An arginine on one helix of this bacterial DinB family protein sat at the heart of the binding site. The starting nanobody laid a CDR1 tryptophan against it and hydrogen-bonded to it through the CDR3 backbone.

Target: MDEVLGYFFRQNLWANLQLIDFCRRLRDDQLDSTVPGTMGTIRQILQHILGAEGRYVTGLGGTLPAGAVDERTPWPGFDALEAAARSTGEALIALASERLADRQVERNLGDRSFRVPAKTVLVQAFQHGTDHRSQAQTIITQLGMEPPALDAWAYARAVGEFVEL

Starting nanobody: EVQLVESGGGLVQPGGSLTLSCAASGFTFSLSWMAWYRQAPGKKRELVAFITRRGRTGYMDSVKGRFTISRDNAKNSVYLQMNSLRAEDTAVYYCAAAERGSVDFSWGQGTLVTVSS

Structure prediction before any mutation:
């Protein structure tokens, strides 16, 4: 598959791991903080990001990997979230590397059913992670902290692809 | 240089047992996420079991209760104990490692497990 599409999902996995690492150091009262406009607390956002990745993997025809989390269960802890990020993140990278883009997939999400190209689900998986990580970064900012940098420039720097001029 | 060397594969009858080992070098093993993947002919590589740096484990559904992953940080080694083997467990088994914060896996060359009567 497309090197760029695989790069998006490597960046997605990297960003999830950075955010988990940062949030692991927060106190319980900070983790249970929220602001208007977000979907919930930092805990709820993290669990939602990673629970959704499992659903995107299965929605693309993959097998739900070992260690996947479900956002409807009690808080599973950071070791479980890190394991989920690696297992569903690797599955998404592998699926993004396949030639899936024009295959039609059917989605059944509660009381909604629809059909879309697989590329739409891949784009949604990436955007979903970015959107919710940004919500978590907003809460961290409101707590008076500097959130981790999670964009493509930060990723490029982390992997040695960013050259200052 | 990161190296992962698998051993312990072979031919075994259904119901038998094997222990796979993976000797690791070239990175800080105690800070790594370790996993066993497998790939059967014509199938996609799949995550069989993982063990986090803190010892949390997870397994694919079809191997739960039959396979056990463990790590020995003093020996820089990860193991997969495989019991009650079935024909569908036939695959090349790969050791995989990811250091903390890295998205890149290092992979071994694999060890073949064949379950056949």
């Amino acid at each position: 598959m497309d090197e760029v599409l695989g790069y998006f999902f490597r960046q997605n996995l990297w960003a999830n791991l950075q955010l988990i690492d940062f949030c692991r150091r927060l106190r319980d009262d900070q983790l249970d903080s929220t602001v208007p406009g977000t979907m919930g607390t930092i805990r709820q956002i993290l669990q939602h990001i990673l629970g959704a990745e499992g659903r995107y993997v299965t929605g693309l025809g993959g097998t739900l990997p070992a260690g996947a989390v479900d956002e409807r269960t009690p808080w599973p802890g950071f070791d479980a979230l890190e394991a989920a990020a690696r297992s569903t993140g690797e599955a998404l990278i592998a699926l993004a590397s396949e030639r899936l883009a024009d295959r039609q997939v059917e989605r059944n999400l509660g009381d909604r059913s629809f059909r879309v190209p697989a590329k739409t689900v891949l784009v949604q998986a990436f955007q979903h992670g970015t959107d919710h990580r940004s919500q978590a970064q907003t809460i961290i900012t409101q707590l008076g902290m500097e959130p981790p940098a999670l964009d493509a420039w930060a990723y490029a720097r982390a992997v040695g692809e960013f050259v200052e001029l | 240089e990161v190296q992962l060397v698998e051993s312990g594969g072979g031919l075994v009858q259904p119901g038998g047992s094997l222990t796979l080992s993976c000797a690791a070098s070239g990175f800080t093993f105690s800070l790594s996420w370790m996993a066993w993947y497998r790939q059967a002919p014509g199938k996609k590589r799949e995550l069989v079991a993982f063990i986090t740096r803190r010892g949390r484990t997870g397994y694919m559904d079809s191997v739960k209760g039959r396979f056990t992953i463990s790590r020995d940080n003093a020996k820089n080694s990860v193991y997969l104990q495989m019991n009650s083997l079935r024909a569908e467990d036939t695959a090349v088994y790969y050791c995989a490692a990811a250091e903390r914060g890295s998205v890149d896996f290092s992979w071994g060359q694999g060890t073949l497990v064949t379950v056949s009567s």

That arginine was target R86. Numbering is sequential along each chain, rather than by an antibody scheme, and every substitution belongs to the binder. All structures and effects on binding were computed, and none was tested experimentally.

## Trial 1: D104N

D104N removed a negative charge from a CDR3 residue that only grazed target R10. The variant underperformed the starting design, the first reference, in silico. It could not be placed reliably on the target, leaving the cause unclear.

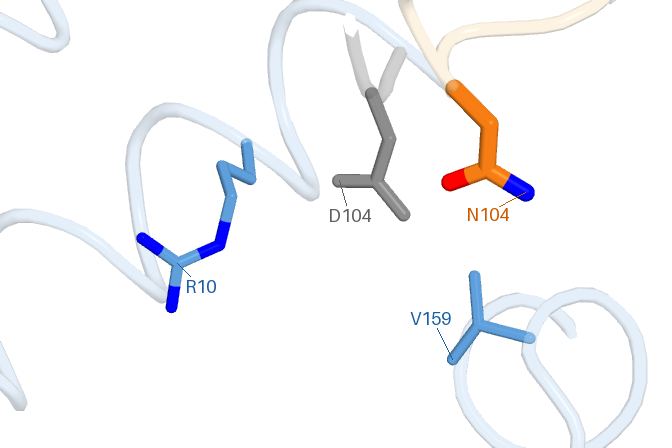
D104N near target R10 and V159, with the old side chain gray, the new one orange and target residues blue. Dashes in these pictures mark polar contacts in a single prediction; some don't hold up in repeat predictions, and the text doesn't count them.

## Trial 2: R56V and G58L

In CDR2, R56V shortened a side chain resting on target D79 and A80, while G58L added one where glycine brushed target A66. The pair was inferior by the score and was dropped. No dependable binding geometry emerged, and neither substitution could be singled out.

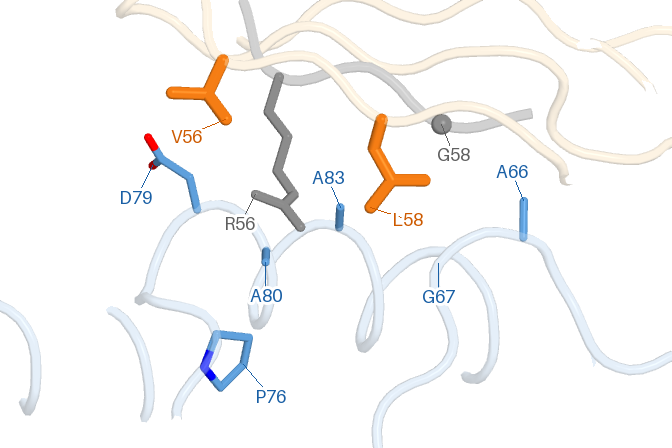
R56V and G58L beside target A66, D79 and A80.

## Trial 3: R53A, R56K and A98E

R53A removed an arginine that formed a salt bridge with target E82 near target R24. R56K altered the residue on target D79 and A80, and A98E put an acid where alanine skimmed target R86. Together they were predicted to be deleterious. The modeled placement was too uncertain to explain why.

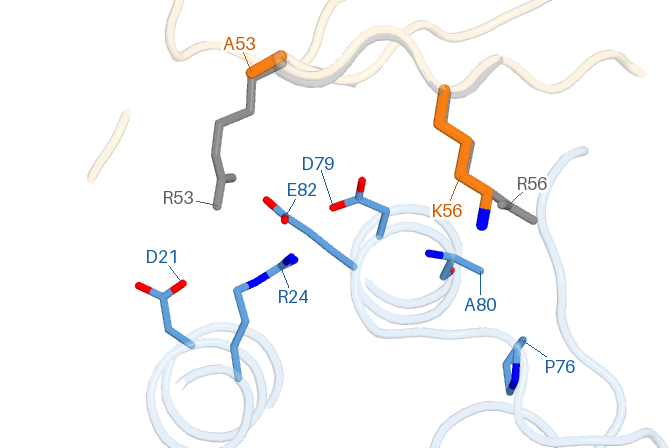
R56K and R53A, laid onto the earlier pose, near target R24, D79 and E82.

## Trial 4: W33Y

W33Y exchanged the CDR1 tryptophan lying against target R86 for tyrosine. This design outperformed the start in silico and became the reference. Y33 kept the contact. Both rings can stack against arginine, so the smaller one may simply have fitted better.

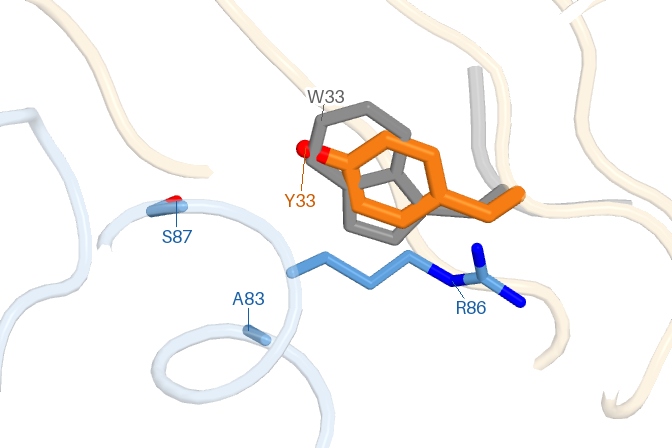
W33Y beside target A83, R86 and S87.

## Trial 5: R53S, R56V and F105Y

R53S replaced the arginine between target E82 and R24. R56V removed another, which touched target A80 and now formed a salt bridge with target D79. F105Y added a hydroxyl to the ring on target E90. The combination was superior by the score, and all three were carried forward.

V56 still covered target D79 and A80, while S53 and Y105 made only glancing contacts. Binder Y33 reached target A83, the backbone of binder R54 bonded to target D79, and binder R100 traded its salt bridge with target D21 for packing. Less repulsion near target R24 may have helped, although no substitution was isolated.

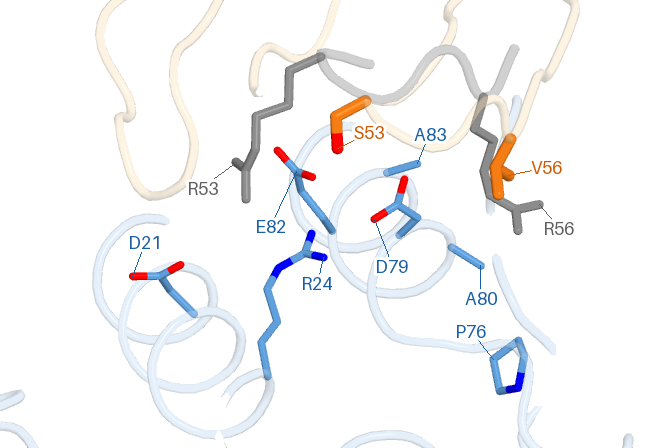
R56V and R53S near target R24, D79, A80 and E82.

## Trial 6: R54G and G101I

R54G removed a side chain lying on target D79, and G101I enlarged a CDR3 glycine whose backbone bonded to target Q18. The pair was predicted to be strongly deleterious. G54 kept its backbone bond to target D79, but I101 lost the Q18 bond and took over binder R100's packing on target D21. A branched side chain may have distorted the loop.

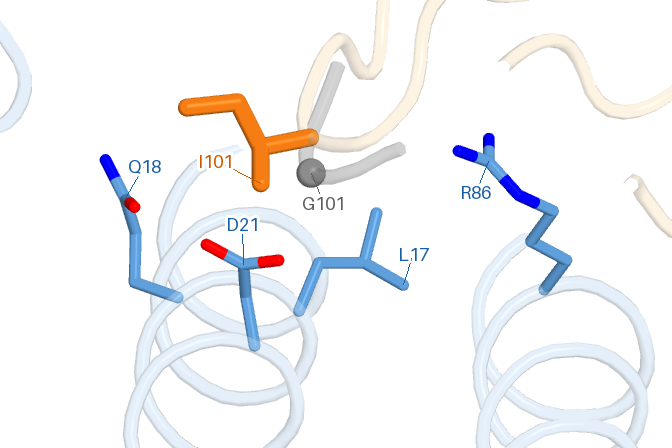
G101I among target L17, Q18, D21 and R86.

## Trial 7: Y105E

Y105E put an acid in place of a CDR3 ring that lightly touched target R86 and E90. In silico, it underperformed the reference by a wide margin. With no trustworthy pose, repulsion from target E90 and loss of aromatic bulk remained only plausible explanations.

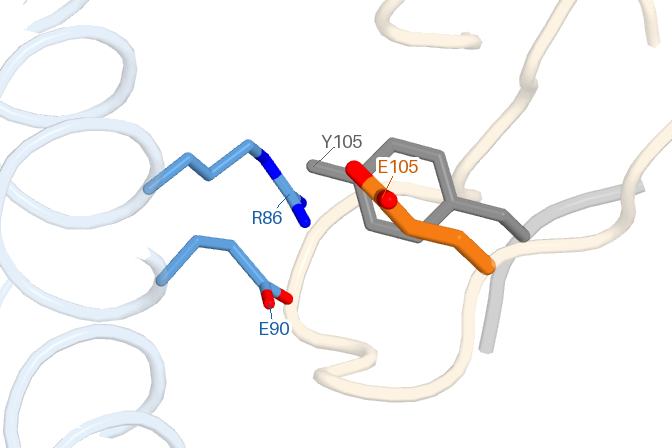
Y105E beside target R86 and E90.

## Trial 8: R100M

R100M neutralized the CDR3 residue lying against target D21 and R24. The result was inferior by the score. Methionine retained only the D21 contact, suggesting that arginine's reach or polarity was worth its proximity to another positive charge.

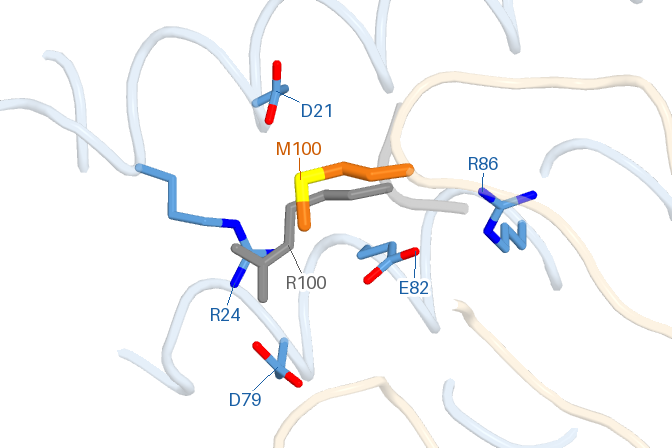
R100M near target D21 and R24.

## Trial 9: S32A, R54G and G101I

S32A changed a CDR1 serine with no consistent contact, while R54G and G101I again altered the residues meeting target D79 and Q18. This variant was far inferior by the score. The nanobody adopted a different pose, with G54 bonded to target E90 and I101 against target E90, I93 and A94. Isoleucine may have been hard to accommodate in the original arrangement.

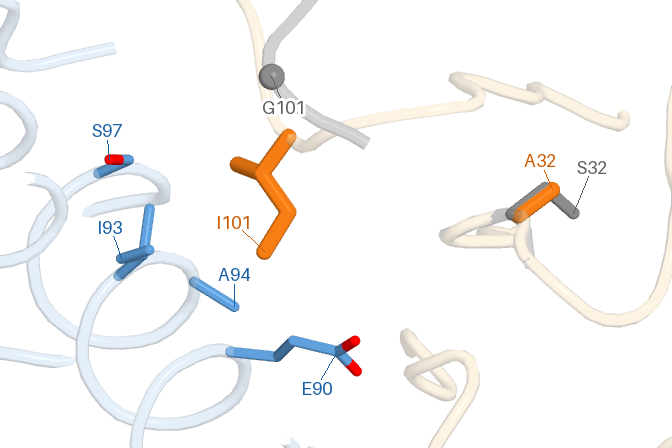
G101I and S32A with target E90, I93 and A94, the old binder laid onto the new pose.

## Trial 10: R54G and D104N

R54G stripped the side chain from the residue on target D79, and D104N neutralized an aspartate that now had no stable target contact. The pair was predicted to be beneficial and gave the new reference.

G54 preserved the backbone bond to target D79, and N104 stayed unengaged, so the contacts did not explain the gain. D104N alone had fared poorly, but in a different background. The result did point to G101I as the likelier liability in trials 6 and 9.

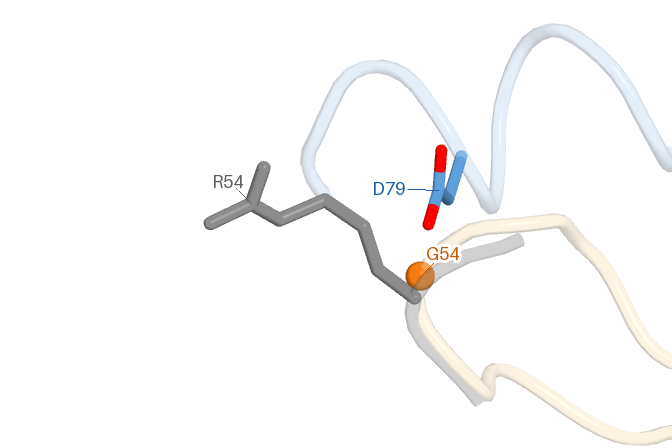
R54G beside target D79.

## Trial 11: R100N and Y105N

R100N shortened the arginine resting on target R24, and Y105N removed the ring at the edge of target R86 and E90. The design underperformed heavily in silico. No reliable complex was obtained, though both CDR3 positions may have needed more than a short amide could offer.

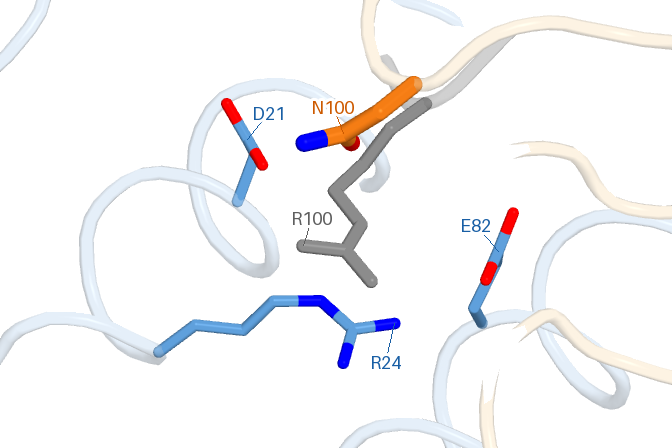
R100N, laid onto the earlier pose, near target D21, R24 and E82.

## Trial 12: F50V

F50V shrank the CDR2 residue covering target A66, G67 and A83. Its predicted effect was strongly deleterious. Valine only brushed target A83 and S87, although binder L47 picked up target A66. Such small target residues probably needed a broad ring to fill the space above them.

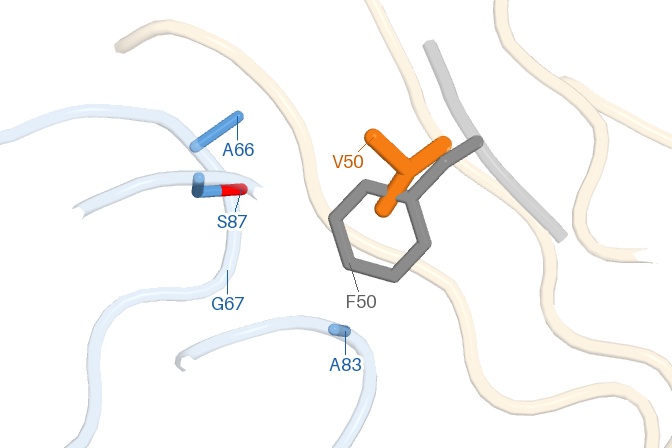
F50V facing target A66, G67, A83 and S87.

## Trial 13: R100W

R100W swapped the flexible arginine against target R24 for a rigid indole. By the score, it was much inferior to the reference. The pose was uncertain, but as with methionine and asparagine, losing a long, charged side chain may have mattered.

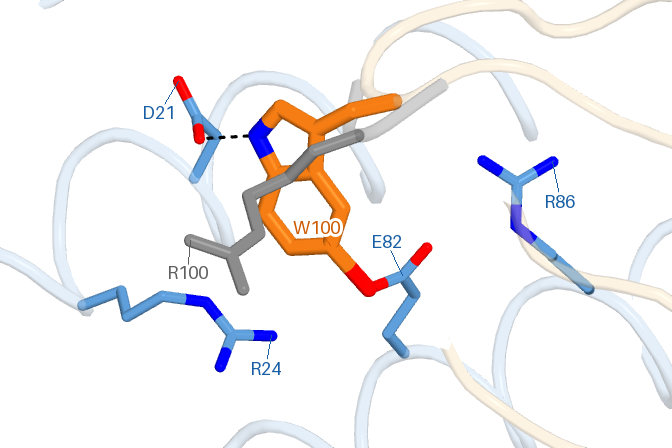
R100W near target D21, R24, E82 and R86.

## Trial 14: S53R and G54R

S53R and G54R restored two arginines, where serine grazed target D79 and glycine's backbone bonded to it. The variant underperformed in silico. Binder R53 regained its salt bridge with target E82, as did binder R100 with target D21. Yet both restored arginines lay near target R24, and that repulsion may have outweighed the bridges.

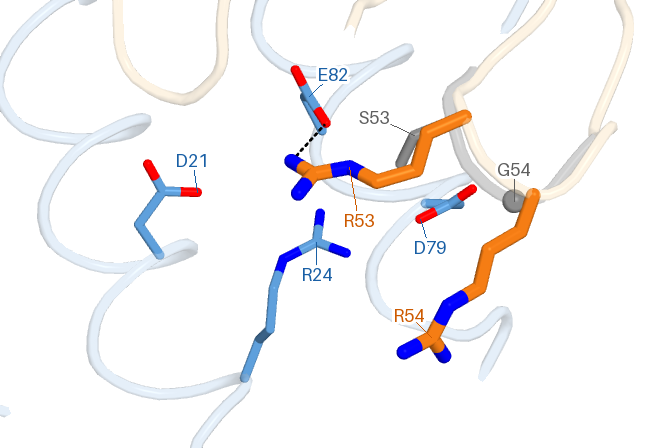
G54R and S53R among target D21, R24, D79 and E82.

## Trial 15: V56R and V103L

V56R replaced the valine on target D79, and V103L lengthened the one nestled against target L13 and W14. The pair was predicted to be highly deleterious. R56 touched target A80 instead of D79, and L103 lost target W14. Either loss of fit could have been responsible.

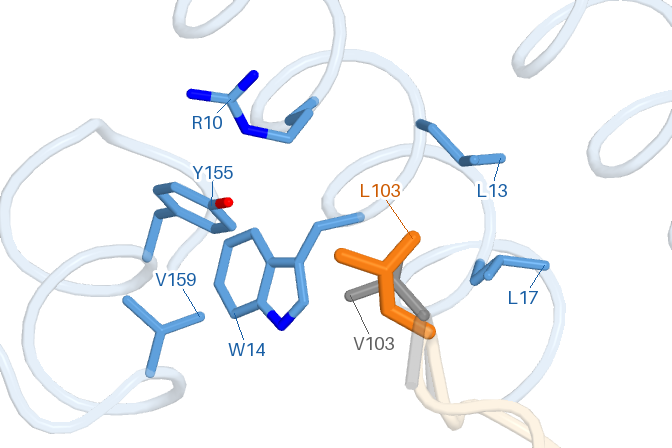
V103L beside target L13, W14 and L17.

## The final design and what the target favors

The best design came from trial 10 and carried W33Y, R53S, R54G, R56V, D104N and F105Y. It far outperformed the start in silico, with a confidently predicted interface.

Final nanobody: EVQLVESGGGLVQPGGSLTLSCAASGFTFSLSYMAWYRQAPGKKRELVAFITSGGVTGYMDSVKGRFTISRDNAKNSVYLQMNSLRAEDTAVYYCAAAERGSVNYSWGQGTLVTVSS

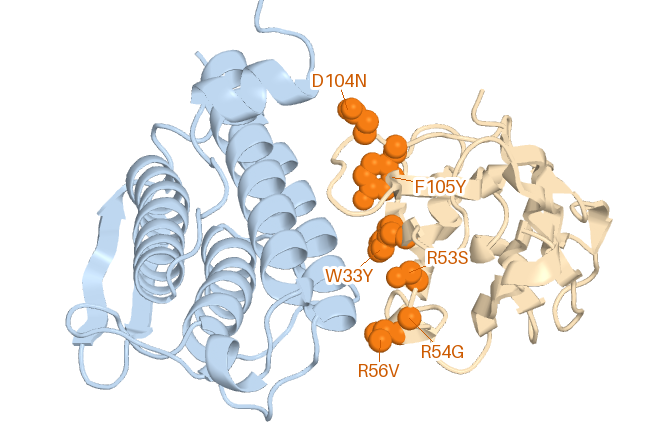
The final complex, with the target pale blue, the binder pale orange and side chains differing from the start as orange spheres.

The predictions favored aromatic rings at the center: binder Y33 on target A83 and R86, and binder F50 over target A66, G67 and A83. Around target D79, they favored compact CDR2 residues, with hydrogen bonds from T52 and the G54 backbone and packing from V56.

In CDR3, they favored keeping the E99 and S102 backbones on target R86, glycine at 101 for target Q18, valine at 103 for target L13 and W14, arginine at 100 and a ring at 105. Binder K44 supplied a salt bridge to target E98, though it was never varied.

The predictions argued against crowding CDR2 arginines near target R24, shrinking binder F50, adding bulk at binder position 101 or placing an acid beside target E90. Close fit and backbone hydrogen bonds appeared to count for more than extra salt bridges.